The target is a polyketide cyclase from Pseudomonadota.

Target sequence: MAKVEYSAVVDGGAERVWDVLKRFGKISQWHPAIPQSVIEDGQPDGLVGCIRRLTLQDGAILREQLLSIDAVNLQFSYRFVEAPLPVDNYVLTVRLIPLTGKDETVILWSATFDTREPDPAGQWTSTIESLIVGGHESLQVYLNQTATA

Starting minibinder sequence: QLLSKEFFAPLLFILNNVIPGLNVTMKDGKIEITPLSDSNPFKAVKRAIKDILDNDDDDDEEKAKKLRKEVRKLAKKLYKEFFEERRREERRRQ

Backbone model:
Amino acid sequence: MAKVEYSAVVDGGAERVWDVLKRFGKISQWHPAIPQSVIEDGQPDGLVGCIRRLTLQDGAILREQLLSIDAVNLQFSYRFVEAPLPVDNYVLTVRLIPLTGKDETVILWSATFDTREPDPAGQWTSTIESLIVGGHESLQVYLNQTATA
Amino acid sequence: QLLSKEFFAPLLFILNNVIPGLNVTMKDGKIEITPLSDSNPFKAVKRAIKDILDNDDDDDEEKAKKLRKEVRKLAKKLYKEFFEERRREERRRQ
């Protein structure tokens, strides 16, 4: 089992960050490297068990199922149902921690997965980390561009 | 120079999924980059990636290490342009 953990600050209050992230099917609105996102089968966005179907920039399909969503603790998790990379049992958990008295939020990103083949150089672990970091930085840019003066 | 498909597969995935507005593929040992637009910011990012890949002084491991190091910076250069291009497309549909 491989594990990737990444934590960093975004310049935005936790309610605002949560409003962006809780819209599970709307990831393409804030993640510029994901051109299309739709919730499959007309399911309500945010319903546990719903699947978002992502079309990636090269046309590959990534399907992700929502496993949990907790608006009190500002945490959600999802798994890969279908992914164009050689990992299995992939689960990502995202948790927001508001910084008291600041318009800032810590985001804890935690992924666990198995590589289909041995990965002694850590290439796919490093790739998953790069995707998580890229998503975090995309979110920061989106929050900056959508902030009101 | 021909690049190893197996060695570069994880990097290709990063390039396609972190840097907005690029479609990156490999055919016959060469990485092909198709930008969303022919505008200068997209061309400059394509050129920066190609400059790293075409450096004959570096082996595949060094090229990959340099690209992984640069990917976040290159993505940030295109974030603003990508969102502005999306807003232009939305206005055209009204």

Every structure and binding outcome described here is computed rather than measured.

The first design mutates binder Val71 to Ile and Phe83 to Trp, both in helix 3. Predicted binding is stronger, and this becomes the template, the base for further mutations. Phe83 rests against target Pro32, Tyr142 and Gln145, whereas the larger indole leaves Tyr142 and also reaches Gln29 and Trp30. Binder Arg86 loses its hydrogen bonds to the target backbone nearby. Broader aromatic packing may explain the gain, but Ile71, though away from the interface, could contribute.

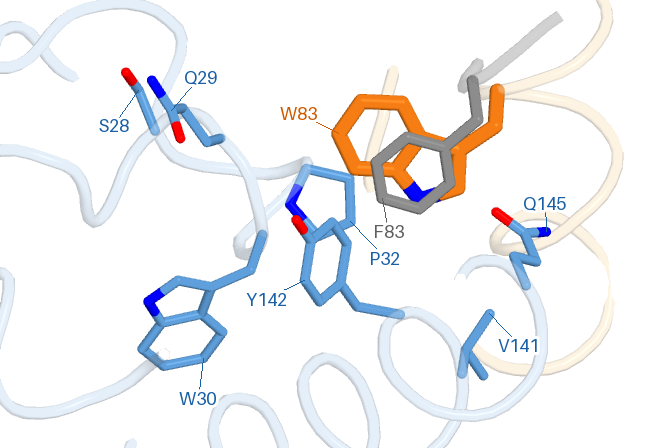
Phe83 to Trp, with the old side chain in gray, the new in orange, and target residues including Gln29, Trp30, Pro32 and Gln145 in blue. Here and below, any dashes link polar atoms that lie close in one sampled model; the text follows the consensus of the predictions, so the two can differ.

With Ala64 to Thr and Lys76 to Arg, also in helix 3, the binder is predicted to bind more tightly, and both mutations join the template. Position 64 makes no lasting target contact, and arginine keeps lysine's salt bridge to target Glu137. Guanidinium may pair better with the carboxylate, but the unchanged contacts do not show which mutation helps.

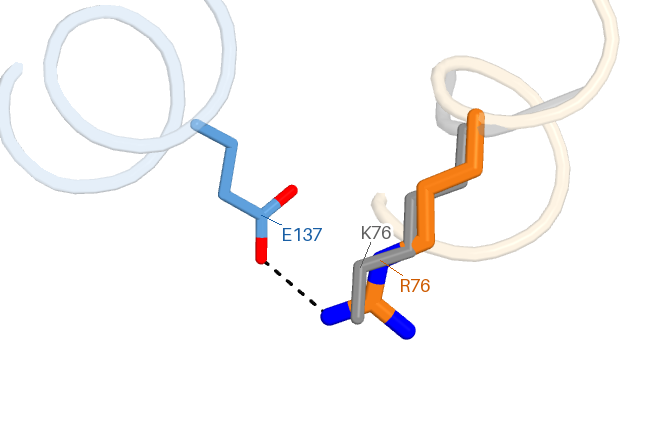
Lys76 to Arg beside target Glu137.

Combining Ala75 to Val with Phe82 to Trp in the same helix is computed to be highly unfavorable, so the template stays. Val75 newly touches target Glu137, and Trp82 meets target Pro32 as phenylalanine does. However, binder Trp83 loses Pro32, and binder Arg68 loses its hydrogen bond to target Ser126. The added bulk may shift how the helix sits.

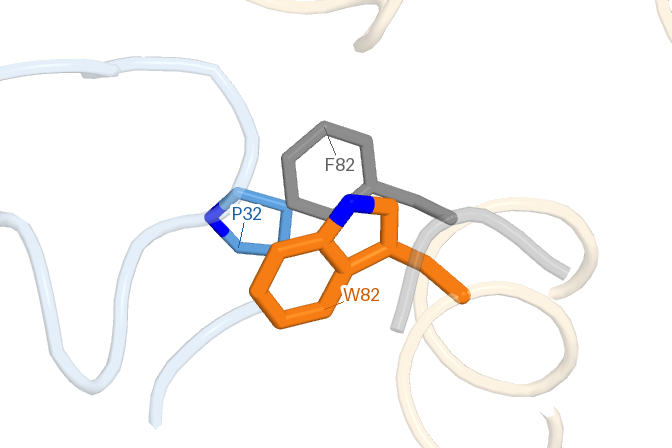
Phe82 to Trp beside target Pro32.

Phe13 to Ile in helix 1, together with Tyr79 to Lys in helix 3, leaves predicted binding about the same, and neither is kept. Ile13 retains target Leu85 and Leu131 and adds Trp124, but gives up Leu56, Pro84 and Thr127. Lys79 trades packing against target Pro32 and Glu137 for hydrogen bonds to Ser138 and the Gly134 backbone. Each mutation may be neutral, or their effects may cancel.

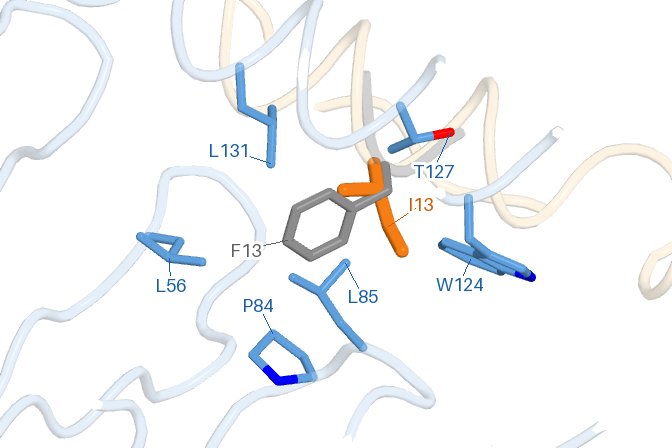
Phe13 to Ile among target Leu56, Pro84, Leu85, Trp124, Thr127 and Leu131.

Mutating Asn55 to Asp in a binder loop makes predicted binding much weaker, and the template is retained. Neither residue holds a target contact, so there is no direct explanation. Contacts rearrange elsewhere, with binder Trp83 leaving target Pro32. Another negative charge in an already acidic stretch might disturb the placement of helix 3.

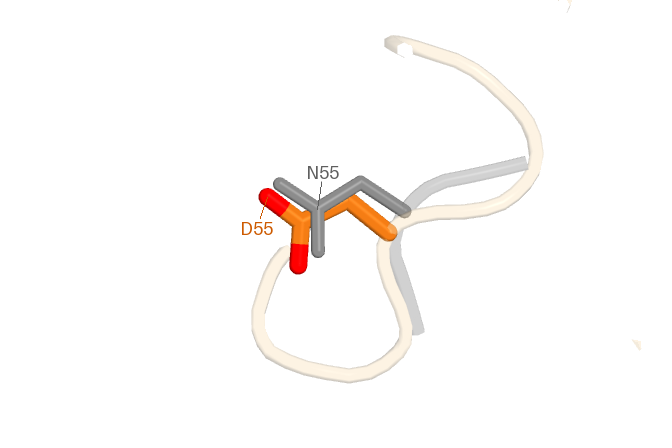
Asn55 to Asp, with the old binder overlaid on the new pose and no target residue near enough to draw.

The design carrying Gly21 to Ala in a loop and Arg72 to Ala in helix 3 is predicted to bind far more weakly and is set aside. In the template, the Gly21 backbone hydrogen-bonds to target Gln57, and Arg72 lies against target Val133. The variant cannot be placed reliably, so its contacts are unknown. Alanine could strain a turn suited to glycine, remove useful reach at position 72, or both.

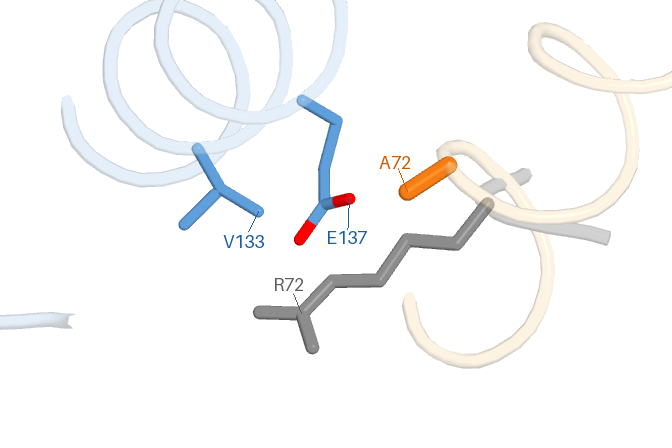
Arg72 to Ala near target Val133 and Glu137.

Changing Phe13 to Leu and Leu15 to Asn in helix 1 is computed to be strongly unfavorable, and both are dropped. The template's Phe13 sits in a hydrophobic patch around target Leu85 and Leu131, while its Leu15 only grazes target Gln57. No dependable binding geometry emerges for the variant. Since the design with Ile13 holds level, losing the ring may not be the whole cause, and asparagine, a poor helix former, could unsettle the fold.

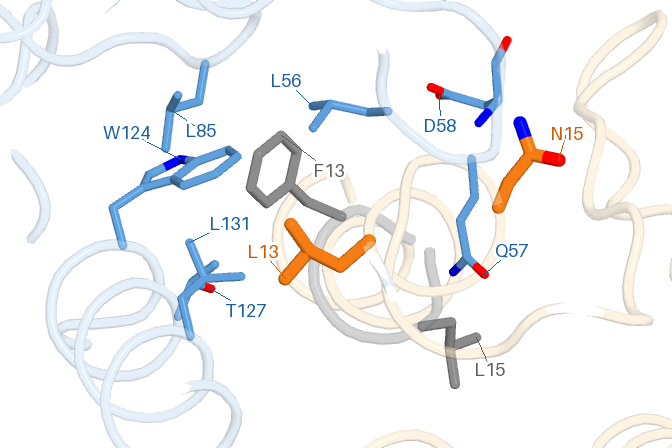
Phe13 to Leu and Leu15 to Asn, overlaid on the template's pose near target Gln57, Leu85, Trp124 and Leu131.

Lys50 to Glu in helix 2 has essentially no effect on predicted binding, and the template keeps lysine. Neither side chain engages the target, which probably explains why the charge reversal is tolerated.

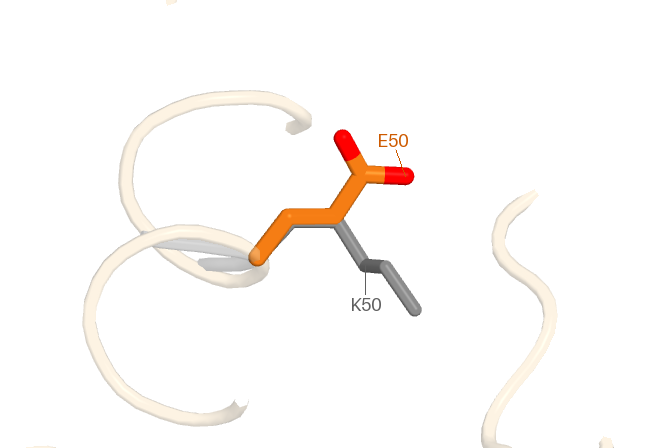
Lys50 to Glu, with no target residue near enough to draw.

When Tyr79 alone is mutated to Ile, predicted binding is weaker, so tyrosine stays. Both side chains touch target Pro32, Glu137, Ser138 and Val141, but binder Trp83 now loses target Trp30, and binder Arg68 loses its hydrogen bond to target Ser126. This partly polar surface may prefer a long side chain with a polar tip, which tyrosine and lysine both offer.

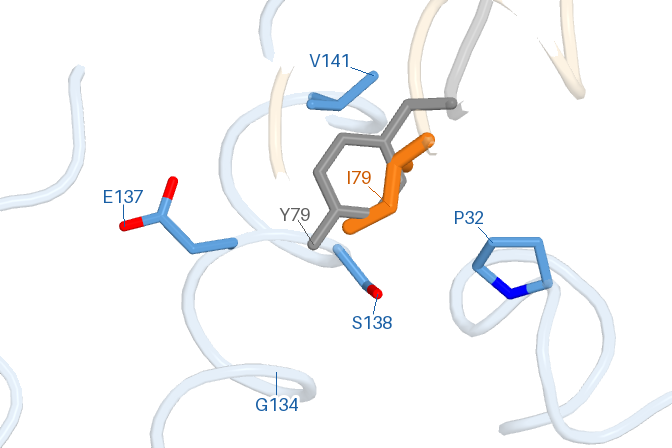
Tyr79 to Ile among target Pro32, Gly134, Glu137, Ser138 and Val141.

Arg68 to Phe in helix 3 is computed to be unfavorable and is not adopted. Arginine hydrogen-bonds to target Ser126 and Thr127, whereas phenylalanine merely leans on Ser126. The likely cost is that a nonpolar ring cannot replace a hydrogen-bond donor beside these polar residues.

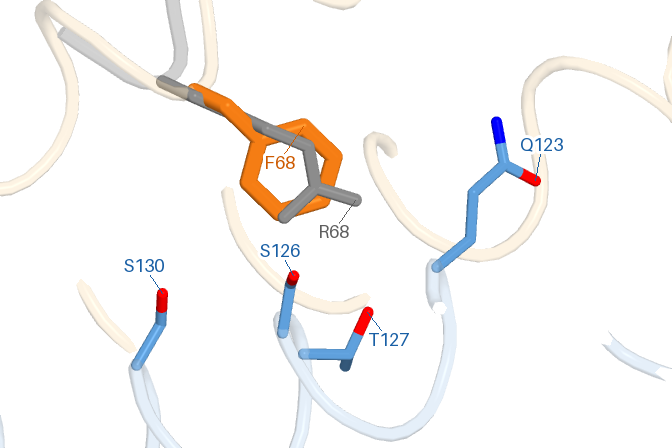
Arg68 to Phe near target Gln123, Ser126, Thr127 and Ser130.

Pairing Leu22 to Ile in strand 1 with Tyr79 to Leu gives a design predicted to bind much more weakly, leaving the template unchanged. Ile22 preserves the backbone hydrogen bond to target Gln57, and Leu79 touches the same residues as tyrosine, so the contacts do not explain the drop. It fits a preference for a polar tip at position 79, though Ile22 may share responsibility.

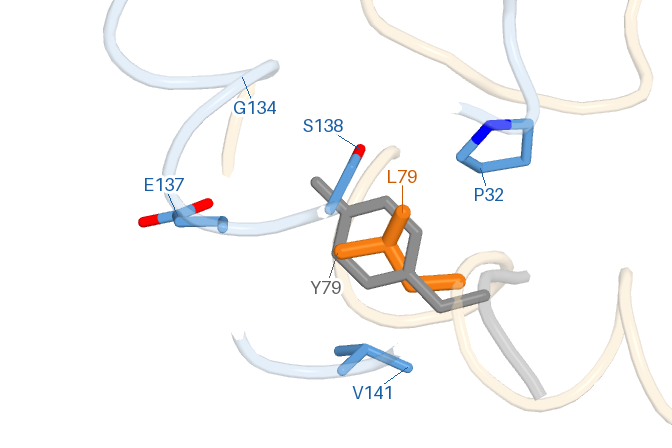
Tyr79 to Leu among target Pro32, Gly134, Glu137, Ser138 and Val141.

With Ile14 to Ala in helix 1, predicted binding is stronger, and this design becomes the template. Isoleucine touches target Thr127 and Ser130, while alanine touches only Thr127. New hydrogen bonds link the binder's Pro10 backbone to target Thr127 and binder Asn16 to target Asp58, although binder Arg68 loses its bond to target Ser126. The smaller side chain plausibly lets helix 1 settle closer.

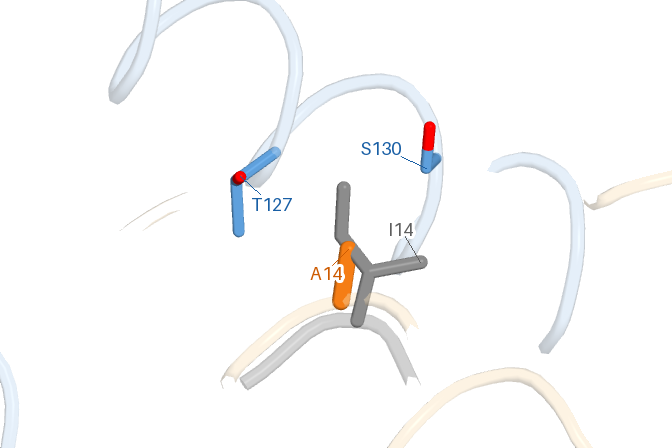
Ile14 to Ala beside target Thr127 and Ser130.

Pro10 to Tyr in helix 1 and Ile19 to Gln in the following loop are together computed to be very unfavorable, and neither carries forward. In the template, Pro10 nestles against target Gln123 and Trp124, and the Ile19 backbone bonds to target Gln57. The variant's position on the target is uncertain. Tyrosine may be too bulky for proline's place, or glutamine may loosen the loop.

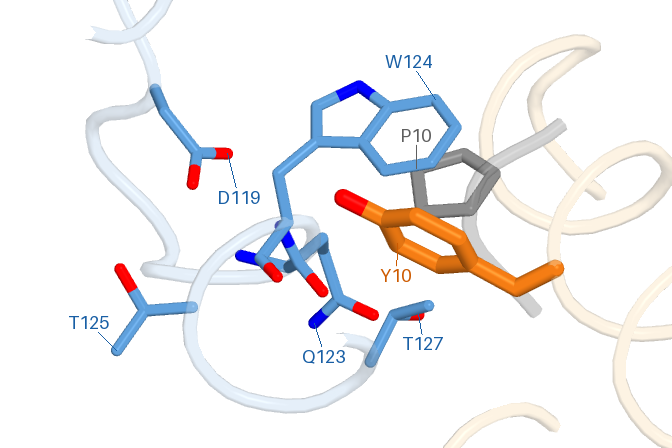
Pro10 to Tyr, overlaid on the template's pose near target Gln123, Trp124 and Thr127.

A design with Ala9 to Leu in helix 1 and Arg68 to Glu is predicted to bind far more weakly, so the template stands. Ala9 only brushes target Trp124, while Arg68 in this template hydrogen-bonds to target Thr127 and to Gln123, including its backbone. The variant yields no trustworthy pose. Glutamate cannot donate those bonds, which echoes the phenylalanine result, but crowding by Leu9 is also possible.

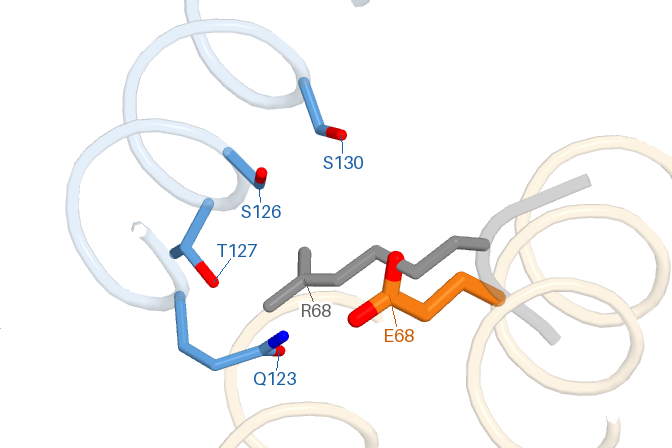
Arg68 to Glu, overlaid on the template's pose near target Gln123, Ser126, Thr127 and Ser130.

Mutating Leu22 to Val and Asn23 to Gln in strand 1 makes predicted binding weaker, and both are left out. Val22 loses the backbone hydrogen bond to target Gln57, and Gln23 scarcely reaches target Asp58, which asparagine packs against. Binder Asn16 also loses its hydrogen bond to Asp58, suggesting that the segment slips away from this target loop.

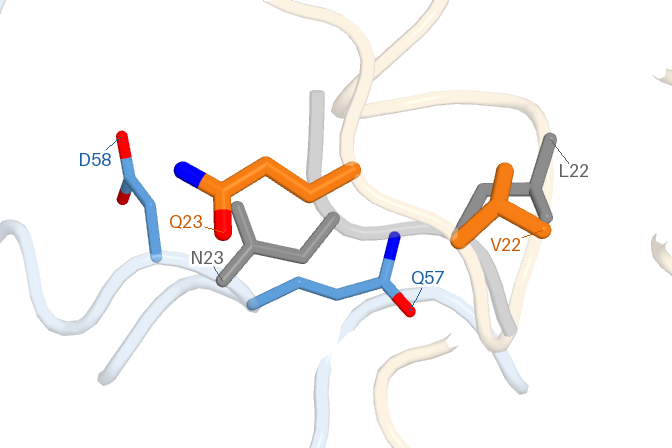
Leu22 to Val and Asn23 to Gln beside target Gln57 and Asp58.

The best design overall carries Ile14 to Ala, Ala64 to Thr, Val71 to Ile, Lys76 to Arg and Phe83 to Trp. It is predicted to bind far more tightly than the starting design, with a confidently modelled interface.

Final sequence: QLLSKEFFAPLLFALNNVIPGLNVTMKDGKIEITPLSDSNPFKAVKRAIKDILDNDDDDDEEKTKKLRKEIRKLARKLYKEFWEERRREERRRQ

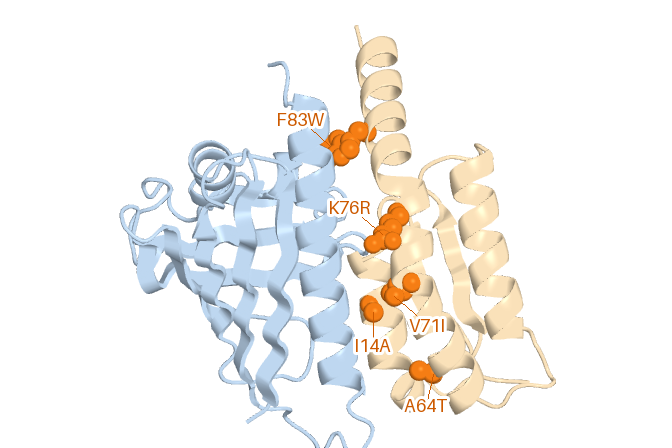
The final complex, with the target in pale blue, the binder in pale orange and the mutated side chains as orange spheres.

Against this target, the predictions favor a compact face on binder helix 1, with proline at position 10, a small residue at 14, and a hydrophobic side chain at 13 facing target Leu85, Trp124 and Leu131. They also favor preserving binder Asn16 through Asn23, a segment that holds target Gln57 through backbone hydrogen bonds and also engages Asp58.

On binder helix 3, they favor a hydrogen-bond donor at 68 for target Gln123 and Thr127, and arginines at 72 and 76 for target Glu137. Position 79 appears to suit a long side chain with a polar tip, while binder Phe82 and Trp83 supply aromatic packing around target Pro32. The predictions argue against Phe68, Ile79 and, despite its lack of target contact, Asp55 in the binder. Added bulk at 75 and 82, alanines at 21 and 72, and beta-branched residues at 22 also look risky, although that evidence comes only from paired mutations.